# Binder substitutions against Rpo11

The target is DNA-directed RNA polymerase subunit Rpo11 from Methanomicrobiales.

Target sequence: MIVKVLALEKDKVRLIIQGEGHTFMNALVEEILSDPDVDVARYTIEFQFSDPELLVTTKNKKNPLPIIRKACKRITGHCDEILKGIKKTKA

Starting minibinder: NGGSEDDAEVLKEMKAMKSKKRKAVNAHLKEIEEVKKKDPENIAQIVIDELIDLLVNDFGVDADFFKNVKSLDDMMEALEMIKDLLELLAFSLQ

The two are predicted to dock like this:
């Protein structure tokens, strides 16, 4: 994964996330949208082989980068709980 | 005001959304535990199917992500890969 920042403003970020596709981007965007400070969150893959572009805009000039980081941490936390459950099942 | 009271209502809504995913995780893990008691010979496949349902329907993960998952170890690897990608992304945004 390589992350390229295309645009960064007070309430807007545009990122290219090289090496990812619909699977990762769909889960990420859905979690970002759960934050009420988010105005728009979407990804686009312009052509079949293009890297995805993530767009996040916010309400009230909130910084979008901490919002994206917190969304990542929330998904990671849920994955940890599921992993603990699987390990308990294998025991 | 500055979003103090609005932030409190927003935080309450965020907690409700997080609670929904947490409830879904807990419900699926509880179902897995009950299947373990009833049918230990098929538990791995039943657990895999239950976790795919959770991750697709409640977390929005694309089902193609799990197309090669055939064992509990494969599922654990898939979850670790998701975590690694998210941690790398979060690090890249510091």
């Amino acid at each position: 994964m390589i992350v390229k920042v295309l645009a960064l403003e007070k309430d807007k970020v545009r990122l290219i996330i090289q090496g990812e596709g619909h699977t990762f981007m769909n889960a990420l965007v859905e979690e970002i949208l759960s934050d009420p400070d988010v105005d728009v969150a979407r990804y686009t893959i312009e052509f079949q082989f293009s890297d995805p572009e993530l767009l996040v805009t916010t309400k009230n000039k909130k910084n979008p980068l901490p919002i994206i980081r917190k969304a990542c941490k929330r998904i990671t936390g849920h994955c940890d709980e599921i992993l603990k459950g699987i390990k308990k099942t294998k025991a | 005001n500055g979003g103090s009271e609005d932030d409190a209502e927003v935080l309450k809504e965020m907690k409700a959304m997080k609670s929904k995913k947490r409830k879904a995780v807990n419900a699926h893990l509880k179902e897995i535990e009950e299947v373990k008691k009833k049918d230990p010979e098929n538990i791995a496949q039943i657990v895999i199917d239950e976790l795919i349902d959770l991750l697709v329907n409640d977390f929005g993960v694309d089902a193609d992500f799990f197309k090669n998952v055939k064992s509990l170890d494969d599922m654990m690897e898939a979850l670790e890969m998701i975590k690694d990608l998210l941690e790398l992304l979060a690090f890249s945004l510091q």

Every effect reported here is computed from a predicted structure, and neither structures nor outcomes are measured.

## L29->A, V47->M, K83->R

Binder L29 rests on target G85, V47 grazes target T89, and K83 lies across target T76 and C79 while pairing with D80. What follows from shrinking the first and enlarging the others?

Predicted affinity falls, and the starting design remains the incumbent. M47 reaches target I86 and T89, but A29 loses contact, and R83 keeps the salt bridge while leaving target C79. The lost packing may outweigh the gain.

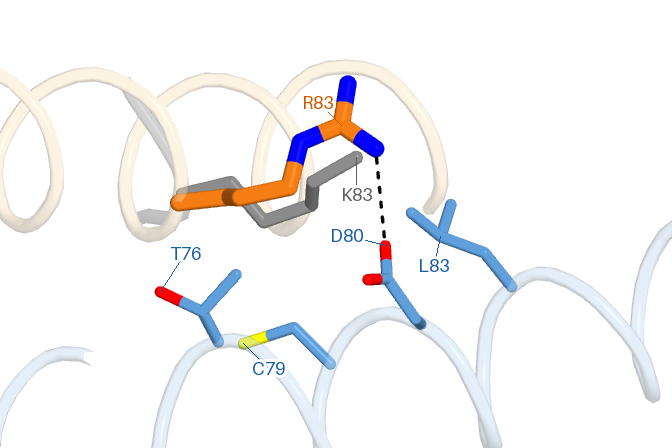
K83->R beside target T76, C79 and D80, with the old side chain gray, the new one orange and target residues blue. The close-ups each come from a single predicted structure, whose polar contacts are dashed; some don't hold up in repeat predictions, and the text doesn't count them.

## M17->Q, F59->L

Binder M17 meets target S34, and F59 leans on target H78. How do a polar glutamine and a smaller leucine compare?

The pair is predicted to be harmless, but the incumbent stays. Q17 disengages and L59 only skims the target. New contacts elsewhere, including binder R22 against target H78, may compensate.

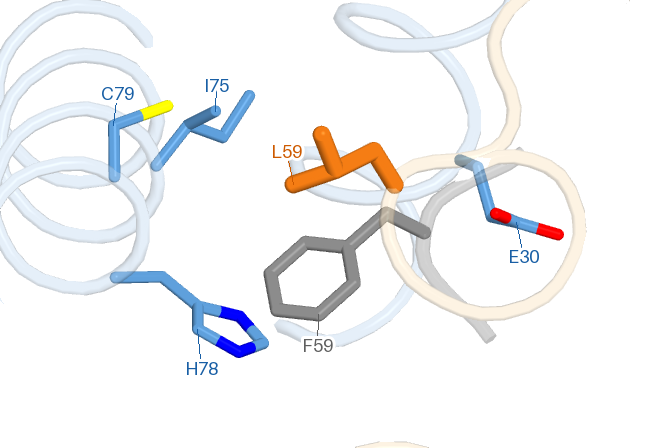
F59->L near target I75, H78 and C79.

## R22->K, G60->N, V61->I

Binder R22 brushes target H78. In the binder's loop, the G60 backbone hydrogen-bonds to target N26, and V61 sits against target T23. What do these substitutions bring?

Predicted affinity rises sharply, and this mutant becomes the incumbent. N60 now rests against target N26, while K22 and I61 keep their predecessors' contacts. A fuller loop may fit the surface better, though no substitution is tested alone.

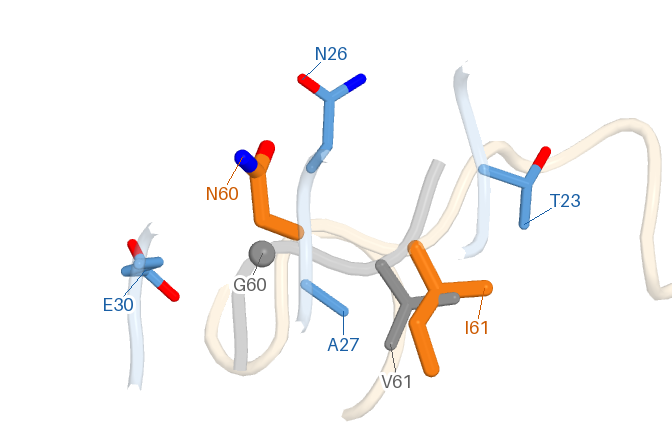
G60->N and V61->I with target T23, N26, A27 and E30.

## K18->N, E80->H, K83->Q, L93->Y

Binder K18 lies near the like-charged target R74, E80 touches target L83, and K83 pairs with target D80. Binder L93 nestles among target L15, I68 and R69. How does replacing all four turn out?

The modelled interface deteriorates severely. The mutant cannot be placed reliably, so contacts offer no explanation. Losing the K83 charge and crowding the L93 site are both plausible causes.

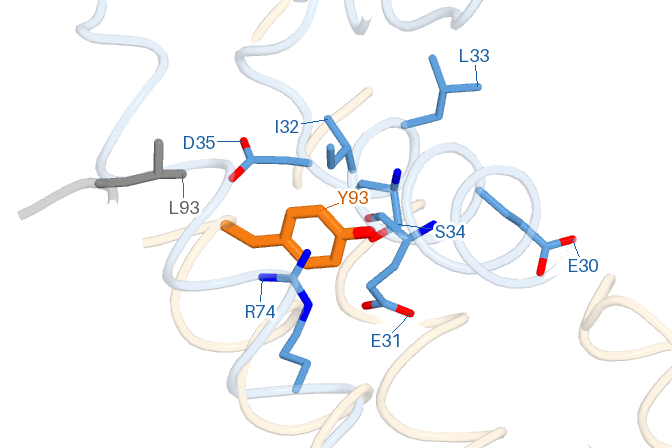
L93->Y, with the mutant overlaid on the earlier pose and target E30 through D35 and R74 drawn.

## D58->L, L93->E

Binder D58 grazes target E30, while L93 sits against target L15, I68 and R69. What happens when one position loses a charge and the other gains one?

This is expected to hurt greatly, and no dependable bound arrangement emerges. A carboxylate probably suits the hydrophobic surroundings of binder position 93 poorly, although D58->L may contribute.

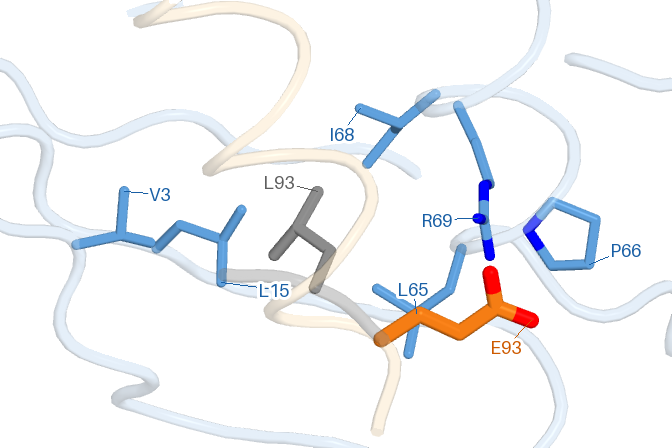
L93->E among target L15, L65, I68 and R69.

## K36->I, I43->A, N60->G, L79->I

Binder K36 and I43 touch target T89, with K36 also bonding to the target K88 backbone. Binder N60 meets target N26, and L79 spans target C79, I82 and L83. Which way does this combination move the prediction?

It is predicted to be harmful. I36 loses the hydrogen bond, A43 loses contact, and I79 leaves target I82, while G60 recovers its backbone bond to target N26. Thinner packing at several sites may be responsible.

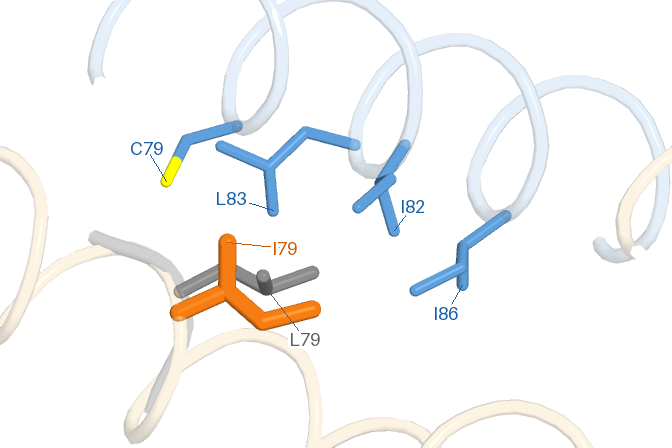
L79->I facing target C79, I82, L83 and I86.

## K36->I, D58->N, L86->S, L89->F

Binder K36 bonds to the target K88 backbone, and D58 brushes target E30. Binder L86 and L89 share a hydrophobic patch around target F24 and C72. What if one leucine shrinks and the other grows, alongside K36->I and D58->N?

Predicted affinity drops steeply. F89 additionally reaches target L15 and I68, but S86 leaves target F24 and I36 loses the hydrogen bond. A small polar serine probably fills this patch poorly, and the ring's wider reach need not mean a better fit.

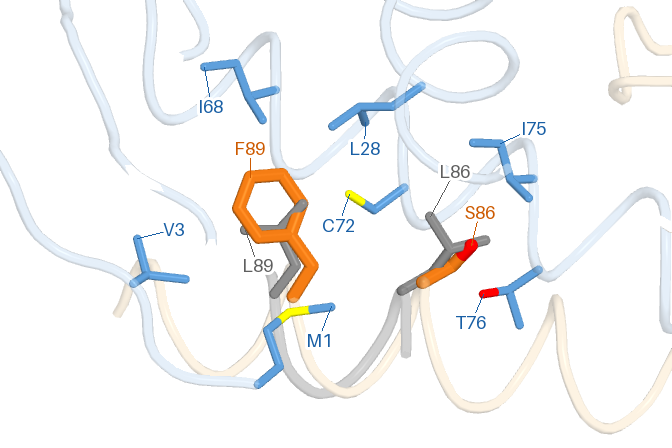
L89->F and L86->S with target V3, L28, I68, C72 and I75.

## I43->S, I46->T, D58->N, M81->Y

Binder I43 touches target T89 and D58 skims target E30, whereas I46 and M81 have no lasting partner. Do such peripheral positions matter?

The modelled interface improves, giving a new incumbent. S43 releases target T89, T46 stays clear, N58 still skims target E30, and Y81 just reaches target E20. These contacts do not explain the gain.

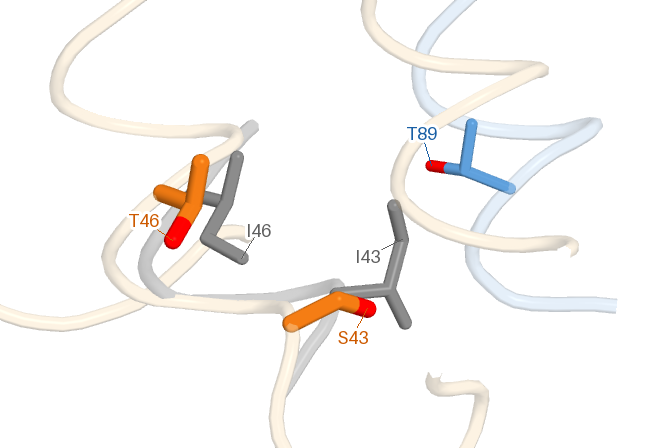
I43->S and I46->T near target T89.

## L72->V, L86->Q, L93->Y

Binder L72 covers target I86 and K90, L86 meets target F24, C72, I75 and T76, and L93 contacts target L15, I68 and R69. How do the replacements for these leucines fare?

Together they are expected to hurt badly. V72 retains only a light touch on target I86, and Q86 leaves target T76. Y93 hydrogen-bonds to target L65 and R69 but abandons L15 and I68, suggesting that polar bonds do not repay the lost hydrophobic packing.

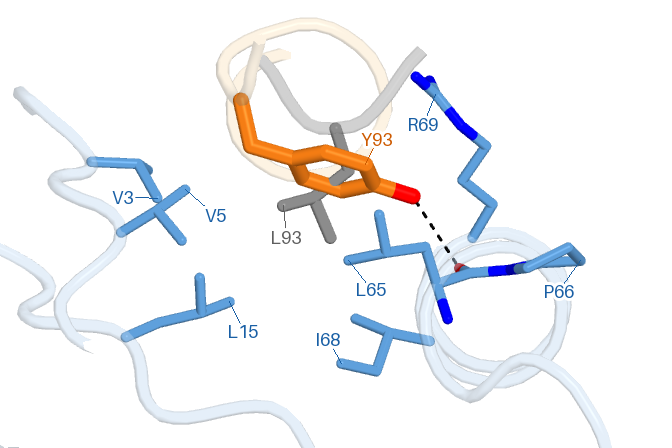
L93->Y beside target L15, L65, I68 and R69.

## Q45->R, N60->G, I61->V, E80->D

Binder Q45 has no steady partner, N60 now lies against target E30, I61 meets target T23, and E80 touches target L83. What comes of reverting positions 60 and 61 along with the other substitutions?

Predicted affinity falls a long way. R45 stays out of contact, and G60, V61 and D80 merely graze the target. The shortened side chains probably lack the reach to pack well.

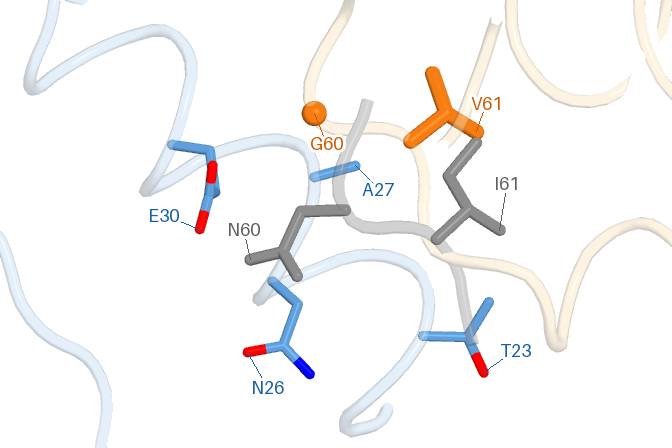
N60->G and I61->V with target T23, N26, A27 and E30.

## M14->Q, I61->S, S92->Y

Binder M14 lies along target S34, D35 and P36, I61 against target T23, and S92 against target V3. What is the effect of two polar replacements and an added ring?

The modelled interface deteriorates markedly. Y92 gains a hydrogen bond to the target M1 backbone and S61 still meets target T23, but Q14 retains only target S34. Reduced hydrophobic bulk at binder positions 14 and 61 may be the cost.

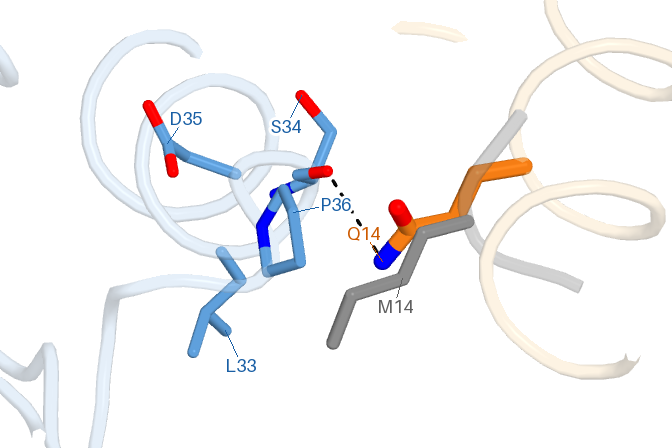
M14->Q near target S34, D35 and P36.

## K21->N, M76->V, L88->V

Binder K21 forms salt bridges with target E30 and E31, M76 spans target L83, I86 and K87, and L88 brushes target M1. What does shortening all three do?

The change is predicted to be harmful. V88 settles against target M1, but N21 loses the salt bridges and V76 misses target K87. Both charge and reach probably count.

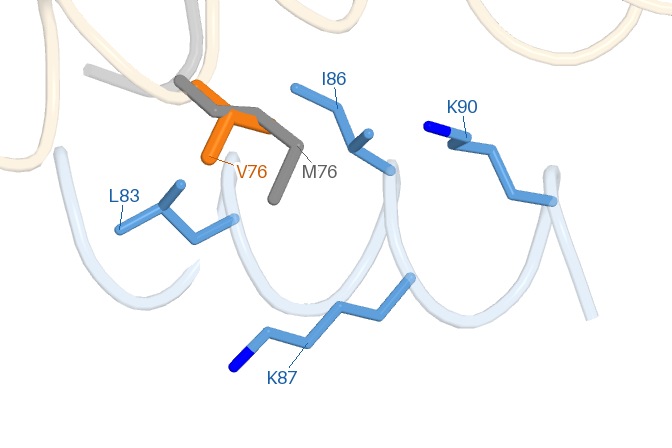
M76->V facing target L83, I86, K87 and K90.

## L79->F, E80->F

Binder L79 contacts target C79, I82 and L83, and its neighbour E80 also touches target L83. How does the target receive two aromatic rings here?

Predicted affinity falls sharply. F79 adds target I86 and F80 keeps target L83, yet binder K21 loses its salt bridges. The added bulk may shift the binder enough to disturb distant contacts.

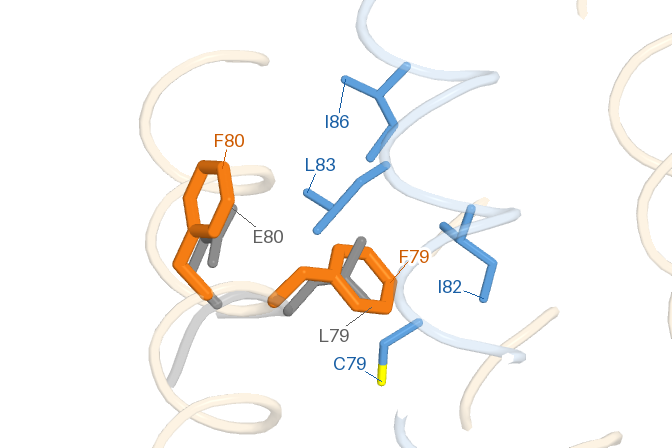
L79->F and E80->F against target C79, I82, L83 and I86.

## M75->I, L79->V, L89->F, Q94->M

Binder M75 and Q94 graze target I86 and R69, respectively. Binder L79 meets target C79, I82 and L83, while L89 occupies the patch around target F24 and C72. Where does this reshaping lead?

The mutant is expected to hurt binding considerably. I75 engages target I86, V79 keeps its partners, M94 disengages, and F89 again extends to target L15 and I68. Both F89 mutants fare poorly, hinting that the ring is too bulky, though neither isolates it.

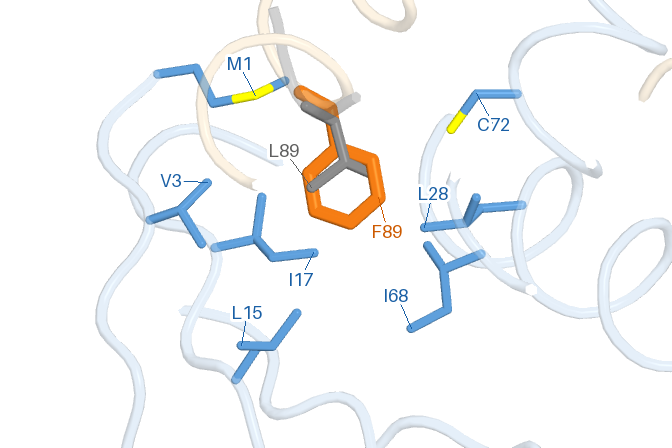
L89->F among target V3, L15, I17, L28, I68 and C72.

## S4->G, N60->G, D84->E

Of these binder residues, only N60 has a steady partner, target E30. How much changes when it reverts to glycine and I61 stays?

The modelled interface deteriorates greatly. G60 only skims target N26, A27 and E30, and binder K21 and K22 lose salt bridges to target E30 and E81, respectively. With G4 and E84 still out of contact, the loss of asparagine is the likeliest cause.

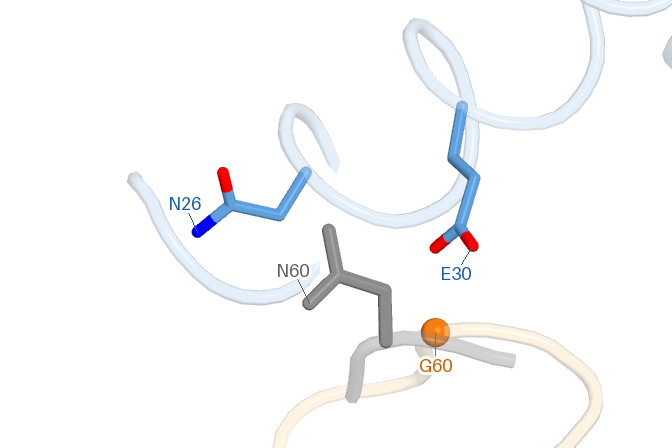
N60->G beside target N26 and E30.

## L11->E, V47->I

Binder L11 rests on target P36, while V47 makes no lasting contact. What results from charging the first and enlarging the second?

The pair is predicted to be helpful and is carried forward in a new incumbent. E11 leaves the target, I47 reaches target T89, and binder Y81 hydrogen-bonds to target E20. These gains may outweigh some lost packing by binder L85 and L89.

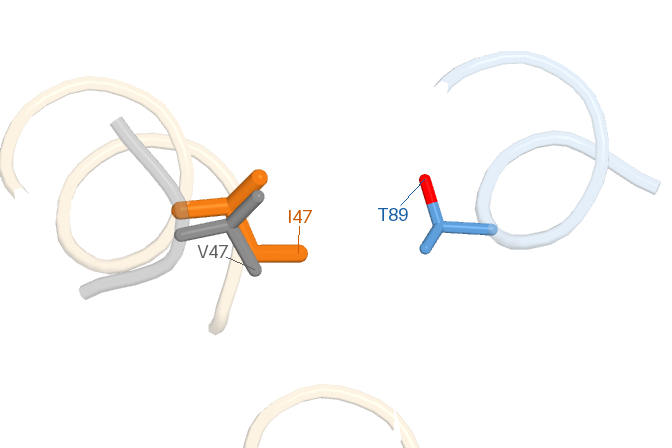
V47->I next to target T89.

## E11->L, K22->M, L51->V, Y81->F

Binder E11 has no stable partner, K22 pairs with target E81, L51 touches target I86, and Y81 bonds to target E20. How does a less polar set perform?

A large fall in predicted affinity follows. L11 regains no contact, M22 trades its salt bridge for contact with target H78, V51 moves to target I82, and F81 disengages. Removing the partners of two target glutamates plausibly contributes.

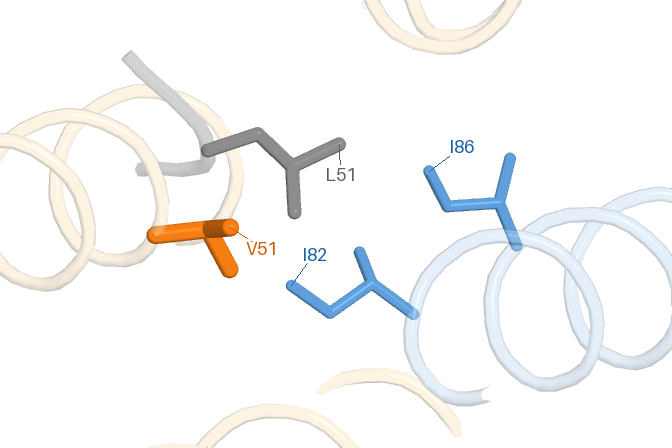
L51->V with target I82 and I86.

## M14->S, N26->Y, D62->S, E80->V

Binder M14 and N26 lack steady contacts in the incumbent, D62 brushes target T23, and E80 meets target L83. What do these scattered substitutions add up to?

They are predicted to be very harmful. Y26 bonds to the target E81 backbone, S62 settles on target T23, and V80 keeps target L83. These local contacts do not explain the decline, though binder K21 losing its salt bridges might.

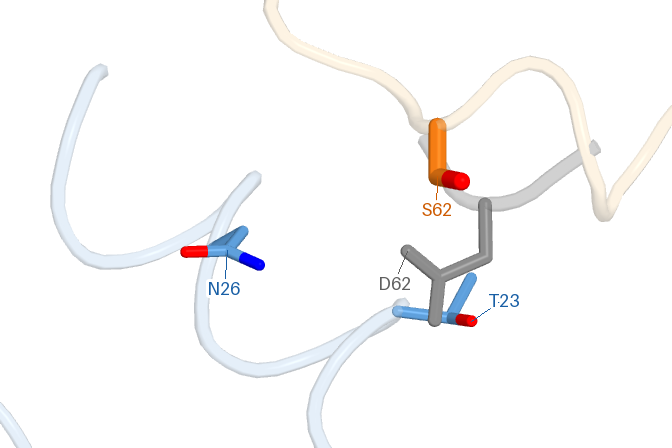
D62->S near target T23 and N26.

## F59->A, I61->V, L72->M

Binder F59 leans on target H78, I61 grazes target T23 and A27, and L72 covers target I86 and K90. What happens when the first two shrink and the third becomes more flexible?

The modelled interface deteriorates substantially. A59 still touches target H78, V61 skims target A27 and I75, and M72 leaves target K90. Binder K21 again loses its salt bridges, so less bulk around the loop may alter how the binder sits.

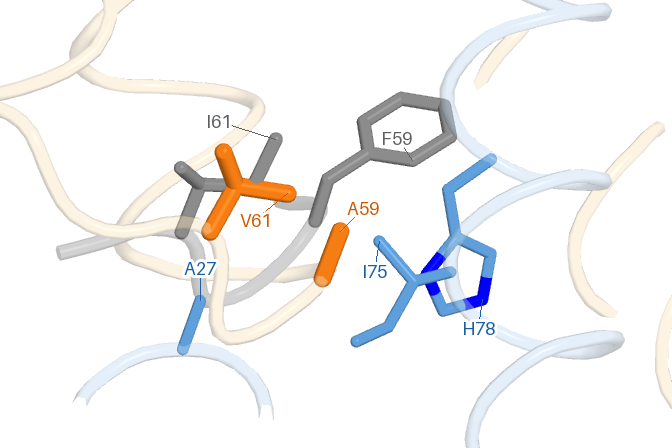
F59->A and I61->V with target A27, I75 and H78, the old binder overlaid on the new pose.

## The resulting design and what the target wants

The best design is the incumbent formed by L11->E and V47->I, which also carries R22->K, I43->S, I46->T, D58->N, G60->N, V61->I and M81->Y. Its predicted affinity is far above the starting design's, and its interface is modelled with confidence.

Final sequence: NGGSEDDAEVEKEMKAMKSKKKKAVNAHLKEIEEVKKKDPENSAQTIIDELIDLLVNNFNIDADFFKNVKSLDDMMEALEYIKDLLELLAFSLQ

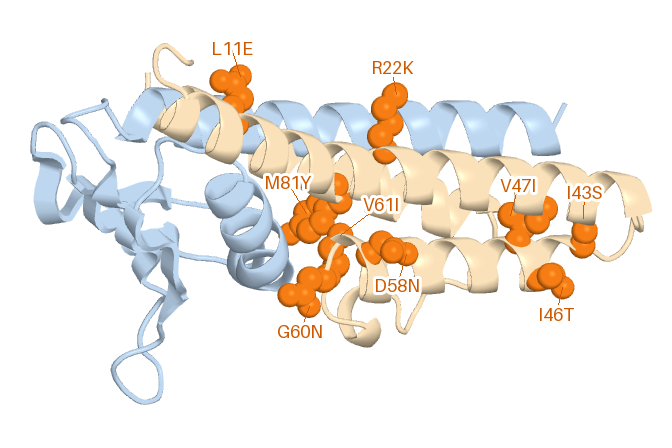
The final complex, with the target pale blue, the binder pale orange and side chains that differ from the start as orange spheres.

The predictions favor an aliphatic face on the binder's third helix. Binder L72, M76 and L79 follow the target helix from C79 to K90, while binder L86, L89 and L93 cover the patch formed by target V3, L15, I17, F24, I68 and C72. The binder's other helices add L29, I47, L51 and L54 along target I82 to T89, and F59 against target H78.

Around this core, the models prefer complementary charges: binder K21 with target E30 and E31, binder K22 with target E81, and binder K83 with target D80. Binder Y81 supplies a hydrogen bond to target E20. In the binder's loop, asparagine at 60 and isoleucine at 61 are favored.

The predictions argue against glycine at binder position 60, smaller residues at 61, polar replacements for L86 or L93, and aromatic rings at 79, 89 or 93. Each lesson is inferred from combined substitutions, but together they favor well-fitted side chains with intact salt bridges over added bulk.